Student: The target is a winged helix-turn-helix transcriptional regulator from Enterococcus diestrammenae, or possibly one domain of it, and the binder is an antibody Fv.

Target: MEVLQTQDFTLCPKFEKAFTILGKKWNGLILDVLVEDGPQRFVDLAKKIPDVSDRVLVERLKELAAEGILVKHQNLYSLTDKGIDLENSLISVKQWSEKWITEAECS

Starting design: VH: EVQLQESGPGLVQPSQSLSITCTVSGFPLRYYFIHWVRQSPGKGLEWLGVIYNGGMPEYNAAFISRLSISKDNSKSQVFFKMNSLQTNDTAIYFCVRNNRDTFSFGYWGQGTLVTVSA VL: DVLMTQTPLSLPVSLGDQASISCRSSQTLLDDNGIDSLEWYLQKPGQSPKLLIYKAYLLHSGVPDRFSGSGSGTDFTLKISRVEAADLGVYYCFQNQYPPDTFGGGTKLEIK

Here is the predicted structure of the unmutated complex.
């Protein structure tokens, strides 16, 4: 682990890239559905993600595929090893949300 | 080191059911698919079905009426059950993990021989 | 189901020979992206099949470059430039474009 000093502090470009991916609306939900429910056809994925248009969902899936996070095979979308590692990193965020976000706040 | 190991009965009488357990290690079963493939003298290599990471199976239509695949992620085990065995079901049965990026069958168990004989 | 037909059934060789194995599918194996979902496996006696080639021509990690795959659509070829003793066994082609996934009948590479 690199020790950071008070001289200069900059956000790591790799970490910034990761938040650019995770910060887009629906990307977290796409990953979650693919981990929990397994491979999904486009139409089934669209039904499981509220309020996403087909056009936006296509764009998100293309971007995630270009990043190597998911793959399409036999008309099914599924996570790659890279995507699985990314989703595994979100477990702490899920645990945080279960602890601090109430059911009433999920609207 | 990814490992898969099949454990089956060896000998089965006609009309009985076959149960095989695939025990995996070196990867979290929760995130991966496990396929079943058998190899017989009469039909060679045959794909039988898959259980997806979410627990939903998909079966080869030729076997769907008598095949059941399930799993227990916490035990790292996949369960294969086939009913109404006949002598032409004599085969080596493999469990297989595919490569997620290519769907290739990169990781095979050693296989378990099942002989169906009166 | 997609029928996978391999020729020859048996291929006797001397060590150091070139070898060529053919596989024909009853349907095109091109996916939506124009990539052939065709693979080659080698099974040695008493062992499980091992992946050699995927996407018709890409070598799996650790596979020597004396192996090559070619072809597209319905006709595919596996070539071995100089056969070694470790290459002997049964070769299978395999498709995963259309469920159910199907294997060819096998080609046995053996010494003359």
């Amino acid at each position: 682990m690199e020790v950071l000093q008070t001289q200069d502090f900059t956000l790591c470009p790799k970490f910034e890239k990761a938040f650019t991916i995770l910060g887009k609306k629906w990307n977290g939900l796409i990953l979650d559905v693919l981990v929990e429910d397994g491979p999904q056809r486009f139409v089934d994925l669209a039904k499981k993600i509220p309020d996403v248009s087909d056009r936006v969902l296509v764009e998100r899936l293309k971007e995630l595929a270009a990043e190597g996070i998911l793959v399409k095979h036999q008309n099914l979308y599924s996570l790659t090893d890279k995507g699985i590692d990314l989703e595994n990193s979100l477990i702490s965020v899920k645990q945080w949300s279960e602890k601090w976000i109430t059911e009433a706040e999920c609207s | 080191e990814v490992q898969l190991q099949e454990s089956g009965p060896g000998l089965v009488q006609p009309s009985q059911s076959l149960s095989i357990t695939c025990t995996v290690s070196g990867f979290p079963l929760r995130y991966y698919f496990i396929h079943w493939v058998r190899q017989s003298p009469g039909k060679g290599l045959e794909w039988l079905g898959v259980i997806y990471n979410g627990g939903m199976p998909e079966y080869n239509a030729a076997f769907i009426s008598r095949l059941s695949i399930s799993k227990d992620n916490s035990k790292s085990q996949v369960f294969f059950k086939m009913n109404s065995l006949q002598t032409n079901d004599t085969a080596i049965y493999f469990c297989v993990r595919n490569n997620r990026d290519t769907f290739s069958f990169g990781y095979w168990g050693q296989g378990t021989l099942v002989t169906v004989s009166a | 189901d997609v029928l996978m037909t391999q020729t020859p059934l048996s291929l006797p060789v001397s060590l150091g020979d070139q070898a060529s194995i053919s596989c024909r599918s009853s349907q095109t194996l091109l996916d939506d992206n124009g990539i052939d979902s065709l693979e080659w496996y080698l099974q040695k006696p008493g062992q499980s099949p091992k992946l050699l080639i995927y996407k018709a021509y890409l070598l799996h990690s650790g596979v020597p470059d004396r192996f090559s795959g070619s072809g597209s659509g319905t006709d595919f070829t596996l070539k071995i430039s100089r056969v070694e003793a470790a290459d002997l066994g049964v070769y299978y082609c395999f498709q995963n474009q259309y469920p159910p996934d199907t294997f060819g009948g096998g080609t046995k590479l053996e010494i003359k």

How does the antibody sit?

Tutor: All structures and binding effects here are predictions and may be mistaken. Numbering runs sequentially along each chain; H: marks the heavy chain, L: the light, and target residues have no prefix.

In CDR-H1, H:R30 forms a salt bridge with E36, H:Y31 lies against V35 and I84 and hydrogen-bonds to N88, and H:Y32 bonds to D81. H:F33 and, from CDR-H2, H:Y52 rest on P39, while H:N53 bonds to the backbone of L34 and V35. In CDR-H3, H:R100 and H:D101 meet the stretch from L79 to I84, and H:F103 covers V71 and H73. CDR-L3 reaches H73 and Q74 through the backbone of L:N96.

Student: L:P99 in CDR-L3 rests against Q74. What does L:P99L do?

Tutor: It ranks better and becomes the parent, the design to beat. Leucine keeps that contact, L:N96 now leans on H73, and L:D101 gains a hydrogen bond to Q74. Removing proline's ring may let the loop settle more closely.

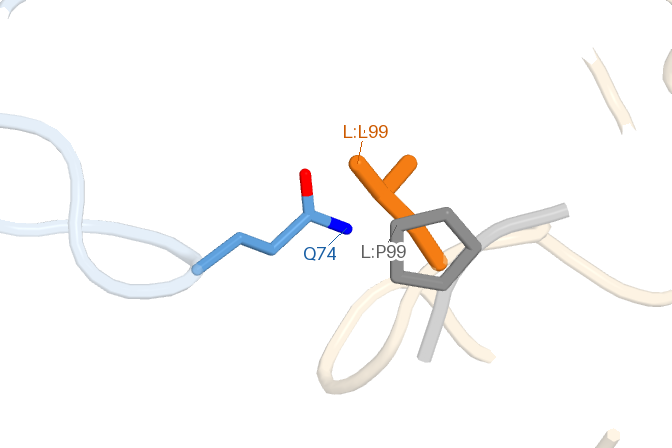
L:P99L beside Q74, with the old side chain gray, the new one orange and target residues blue. Only one of the repeated predictions is pictured each time, with dashes for its possible hydrogen bonds; the description keeps to bonds found in a majority of the models.

Student: What about H:Y32K/H:F103L? The tyrosine bonds to D81, and the phenylalanine covers V71 and H73.

Tutor: This design ranks far worse, and its placement on the target is uncertain. Two aromatic contacts change together, so neither substitution can be singled out.

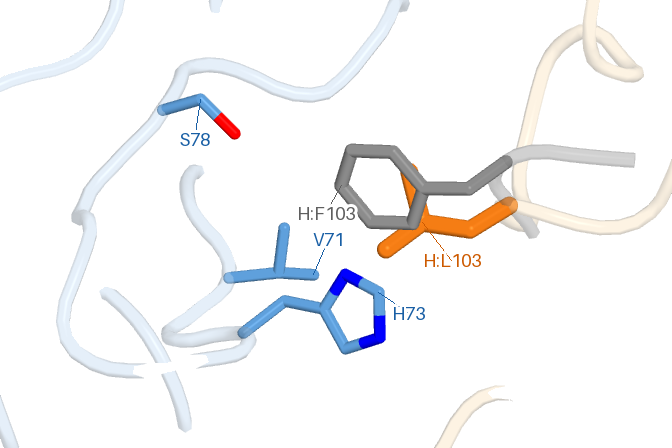
H:F103L with V71, H73 and S78.

Student: H:Y52 lies against P39 and L76 in the parent. How does H:Y52E/H:F103R fare, replacing that ring and the one over V71 and H73?

Tutor: Far worse, with no reliable docking arrangement. Both put charges against largely nonpolar surfaces, which is plausibly costly, though their effects cannot be separated here.

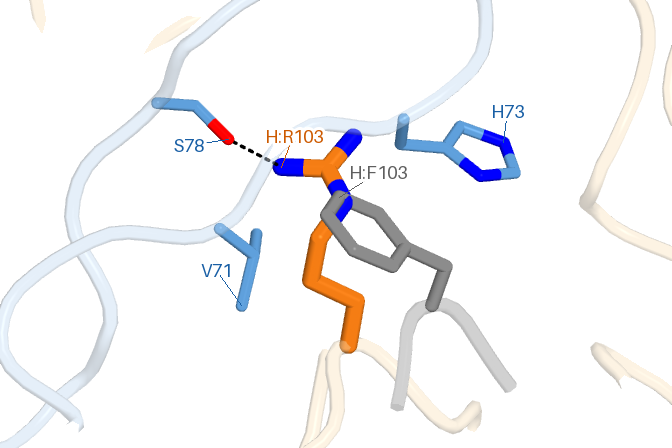
H:F103R with V71, H73 and S78.

Student: And H:F103Y alone, adding a hydroxyl to the ring at V71 and H73?

Tutor: It ranks worse. Tyrosine keeps both contacts and bonds to S78, and H:E58 gains a salt bridge with R41. However, H:N53 and H:R100 lose their bonds to the target's backbone. Accommodating the hydroxyl may shift the antibody, so an extra hydrogen bond need not be a net gain.

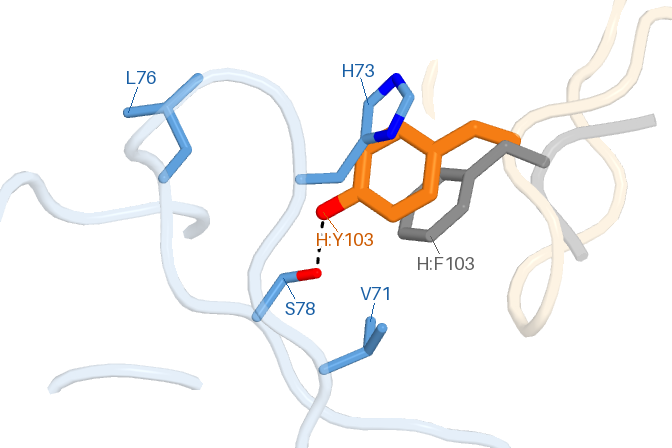
H:F103Y among V71, H73, L76 and S78.

Student: What happens with L:L99I, where leucine touches Q74?

Tutor: The ranking is about level, so leucine stays. Isoleucine makes the same contact, suggesting that either branching pattern fits.

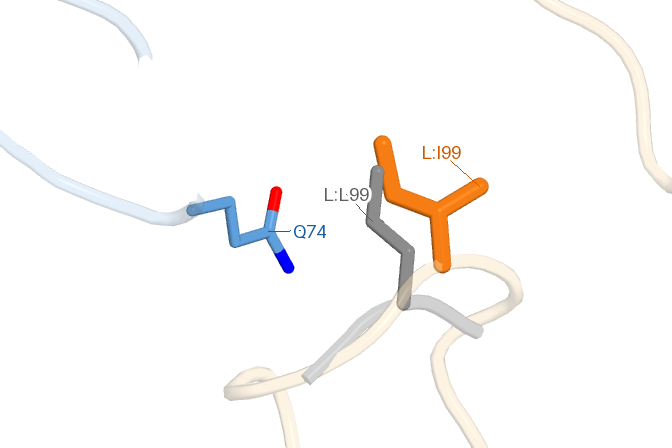
L:L99I next to Q74.

Student: Suppose H:F103S replaces the ring over V71 and H73.

Tutor: That design ranks far worse. Serine touches H73 but not V71, and H:N53 loses its bond to V35. A small polar side chain probably leaves too much of this patch uncovered.

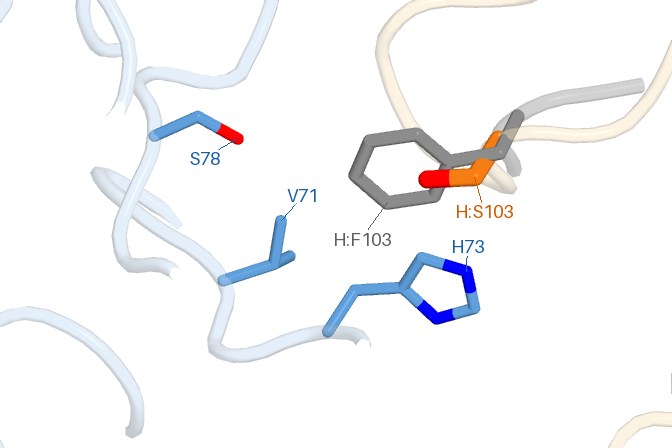
H:F103S with V71, H73 and S78.

Student: What about H:Y52R, at the tyrosine against P39 and L76?

Tutor: It ranks far worse, and the prediction cannot place the antibody with confidence. Arginine is long, but its flexible, charged side chain is probably a poor stand-in for a ring against proline and leucine.

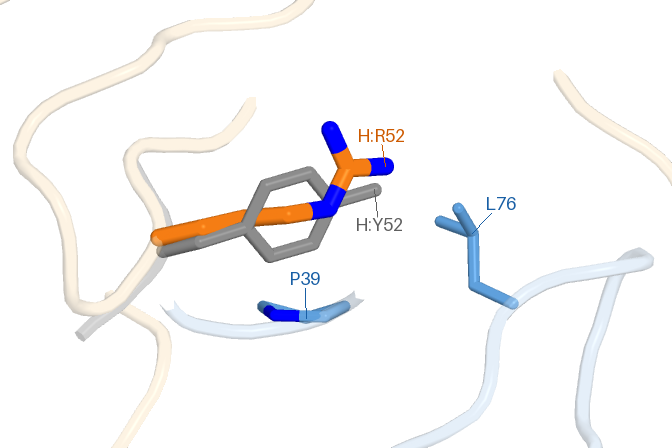
H:Y52R laid onto the parent's pose, with P39 and L76.

Student: H:G54 in CDR-H2 only grazes E36, D37 and G38. What comes of H:G54Y?

Tutor: A far worse ranking, with no dependable pose. There may be no room for a side chain, or the loop may need a backbone shape that glycine adopts most easily.

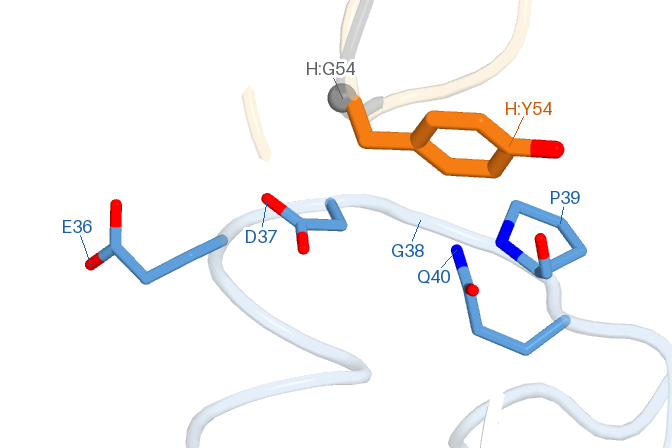
H:G54Y laid onto the parent's pose, beside target residues E36 through Q40.

Student: How does H:F103M compare with phenylalanine at V71 and H73?

Tutor: It ranks better and is the new parent. Methionine lies against H73 without the V71 contact. H:R100 trades its bond to the L79 backbone for a salt bridge with D81, and H:D101 sits against D81. A flexible hydrophobic chain may still cover the patch while letting CDR-H3 adjust. Since serine also gives up V71, that loss alone does not decide the outcome.

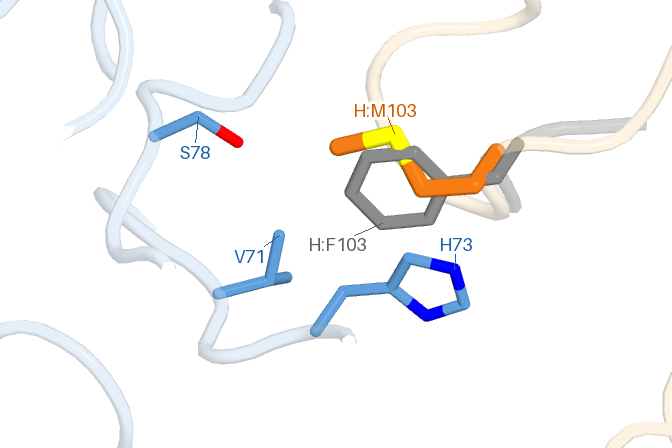
H:F103M with V71, H73 and S78.

Student: H:D101 bonds to the backbone of D81, yet sits near its negative charge. What does H:D101F do?

Tutor: The design ranks worse. Phenylalanine contacts V71 and T80 and removes the like-charge pairing, but its ring cannot make the backbone hydrogen bond. That bond may be worth more than the repulsion costs.

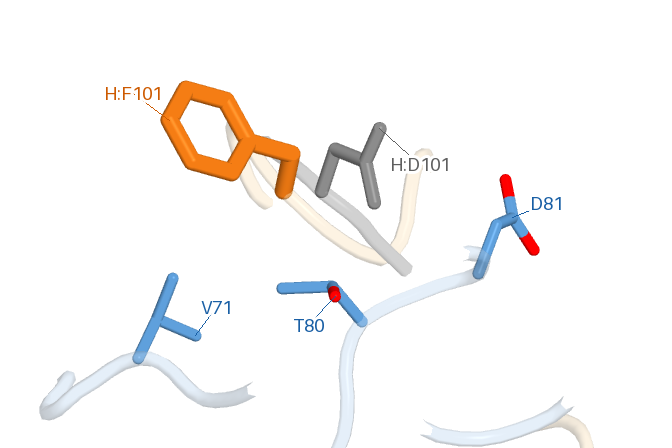
H:D101F among V71, T80 and D81.

Student: And H:G54Q, at the glycine skimming E36, D37 and G38?

Tutor: It too ranks far worse. Glutamine presses against E36 and D37, and H:E58 pairs with R41, but the H:R30 salt bridge to E36 and the H:Y31 bond to N88 disappear. Together with tyrosine, this suggests that added bulk here disturbs the surrounding fit.

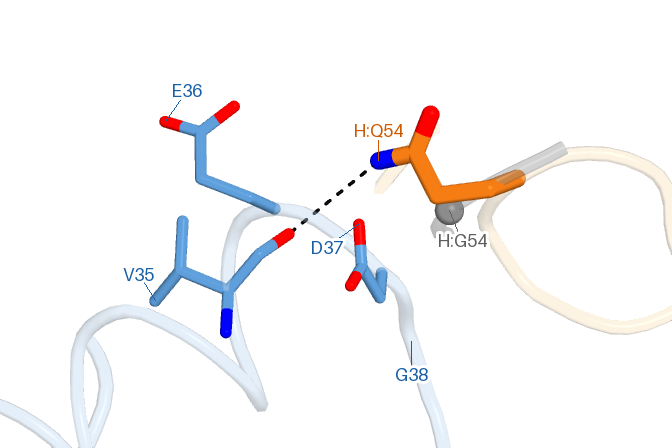
H:G54Q beside V35, E36, D37 and G38.

Student: What if H:Y52N replaces the ring on P39 and L76?

Tutor: The result ranks far worse. Asparagine reaches P39 but not L76. Neither charged nor small neutral replacements have held up, so the broad aromatic surface seems to matter.

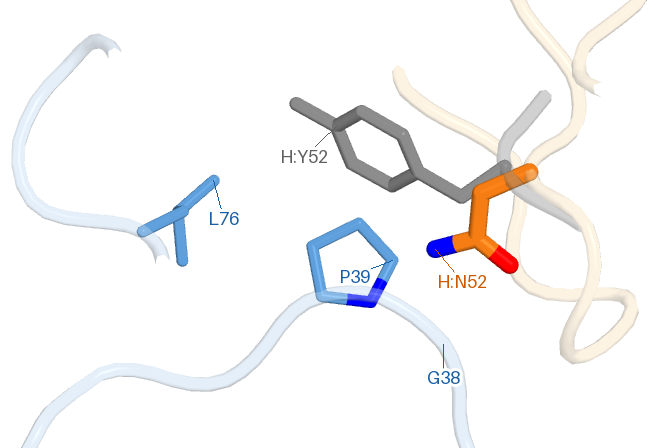
H:Y52N with G38, P39 and L76.

Student: In this parent, H:N53 only brushes L34, V35, G38 and P39. How does H:N53A fare?

Tutor: Far worse than the parent. Alanine keeps just a faint contact with P39, and H:Y31 loses its bond to N88, although H:E58 pairs with R41. Asparagine bonds to the target's backbone in related designs, so its amide may help position the loop even when its contacts look slight.

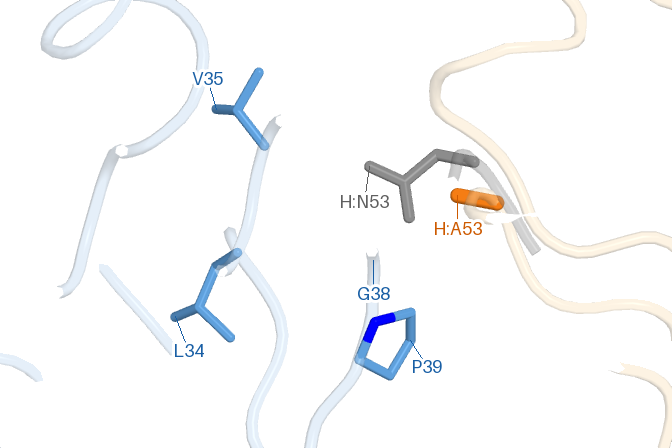
H:N53A near L34, V35, G38 and P39.

Student: What about L:S37W/L:Q97T? The CDR-L1 serine has no consistent target contact, and the CDR-L3 glutamine hardly reaches Q74.

Tutor: The pair ranks better, and both carry forward in the new parent. Tryptophan lies against H73, while threonine stays marginal at Q74. A large ring against histidine is a plausible source of the gain, but neither substitution appears alone, so the credit is unresolved.

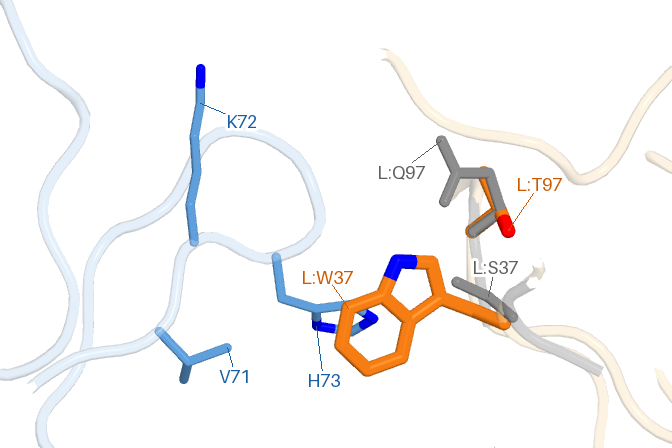
L:S37W/L:Q97T, with target residues V71, K72 and H73.

Student: L:N33 in CDR-L1 just grazes K72. What does L:N33D do?

Tutor: It ranks about the same, and the parent stays. Aspartate also only grazes K72, and H:N53 loses its bond to L34. The contact is probably too slight for opposite charges to help.

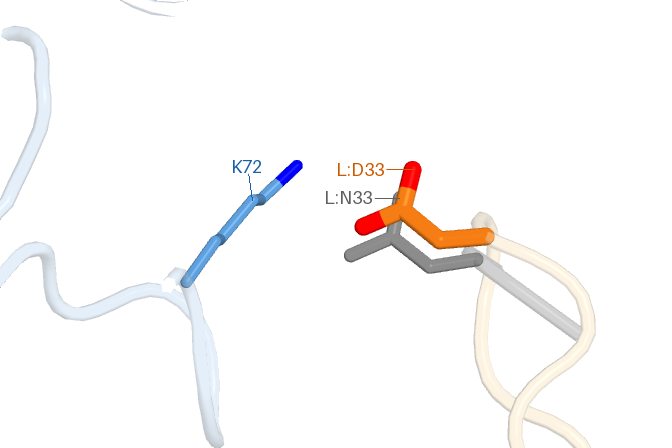
L:N33D near K72.

Student: H:N53 now bonds to the L34 backbone, and L:D101 to Q74. What comes of H:N53D/L:D101F?

Tutor: This design ranks far worse. The aspartate merely brushes G38 and P39, and the phenylalanine lies against H73 and Q74. Both original hydrogen bonds vanish, and H:D101 loses its packing against D81, though H:R30, H:Y32 and H:R100 gain bonds. Aspartate cannot donate to a backbone carbonyl as asparagine can, which may contribute, but either substitution could be responsible.

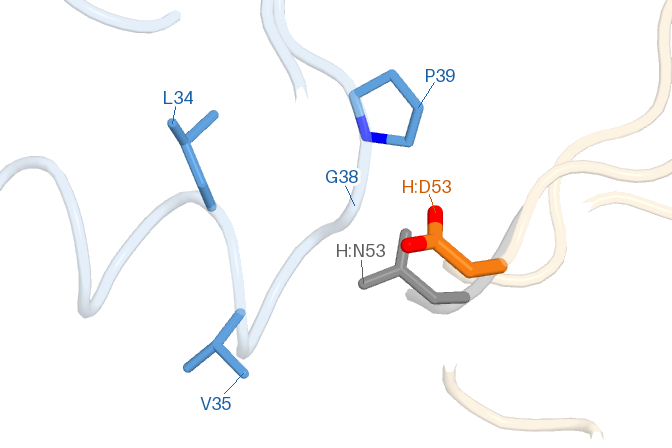
H:N53D near L34, V35, G38 and P39.

Student: And H:D101E/L:Y98Q? The aspartate sits against D81 and bonds to its backbone, while the tyrosine scarcely meets Q74.

Tutor: It ranks worse. Glutamate keeps the backbone bond and the like-charge pairing but rests against T80, and glutamine stays marginal at Q74. H:N53 loses its bond to L34. The longer acid may nudge the heavy chain, though losing the tyrosine could matter too.

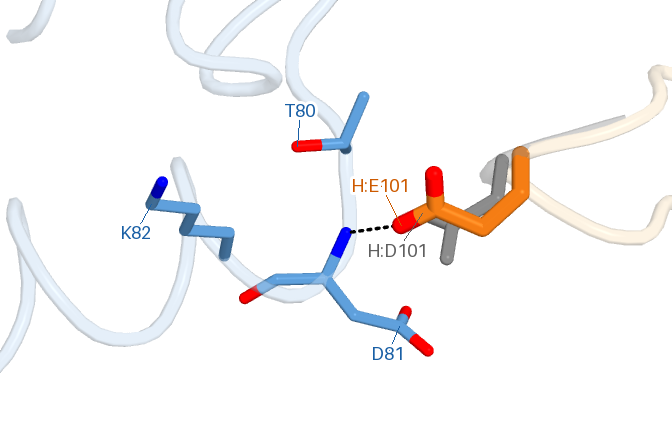
H:D101E with T80, D81 and K82.

Student: Which design is best overall?

Tutor: The one carrying H:F103M/L:S37W/L:Q97T/L:P99L. It ranks far better than the start, and its interface is predicted with confidence.

Final design: VH: EVQLQESGPGLVQPSQSLSITCTVSGFPLRYYFIHWVRQSPGKGLEWLGVIYNGGMPEYNAAFISRLSISKDNSKSQVFFKMNSLQTNDTAIYFCVRNNRDTMSFGYWGQGTLVTVSA VL: DVLMTQTPLSLPVSLGDQASISCRSSQTLLDDNGIDWLEWYLQKPGQSPKLLIYKAYLLHSGVPDRFSGSGSGTDFTLKISRVEAADLGVYYCFQNTYLPDTFGGGTKLEIK

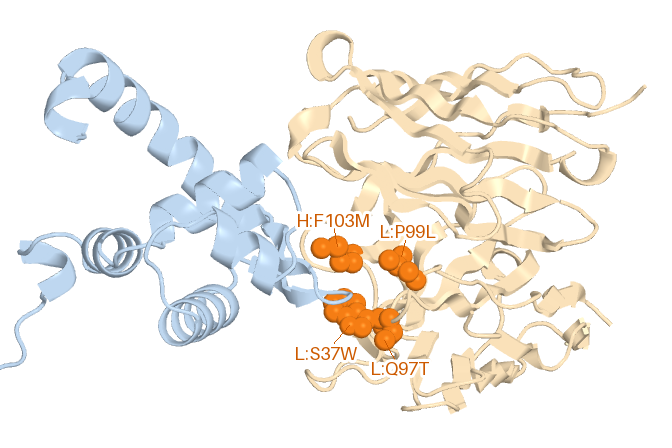
The final complex, with the target pale blue, the binder pale orange and side chains that differ from the start as orange spheres.

Student: So what does this target want from a binder?

Tutor: The predictions favor an aromatic ring at H:52 against P39 and L76, an amide at H:53 by the L34 backbone, and glycine at H:54. Around H73 they favor a sizeable, flexible hydrophobic residue at H:103, with methionine the best tried, and tryptophan at L:37, introduced alongside threonine at L:97. Leucine or isoleucine suits L:99 beside Q74.

At D81, they favor a short acid at H:101 bonding to the backbone, with H:R100 supplying a salt bridge. The best design also uses H:R30 at E36, H:Y31 at V35, I84 and N88, H:F33 at P39, L:D32 at K72, and L:N96 and L:D101 at Q74, though no design tests these individually.

The changes to avoid are charged or small polar residues at H:52, loss of the amide at H:53, bulk at H:54, serine or tyrosine at H:103, and a ring at H:101. A new contact counts for little in these predictions if it displaces those already holding the loops in place.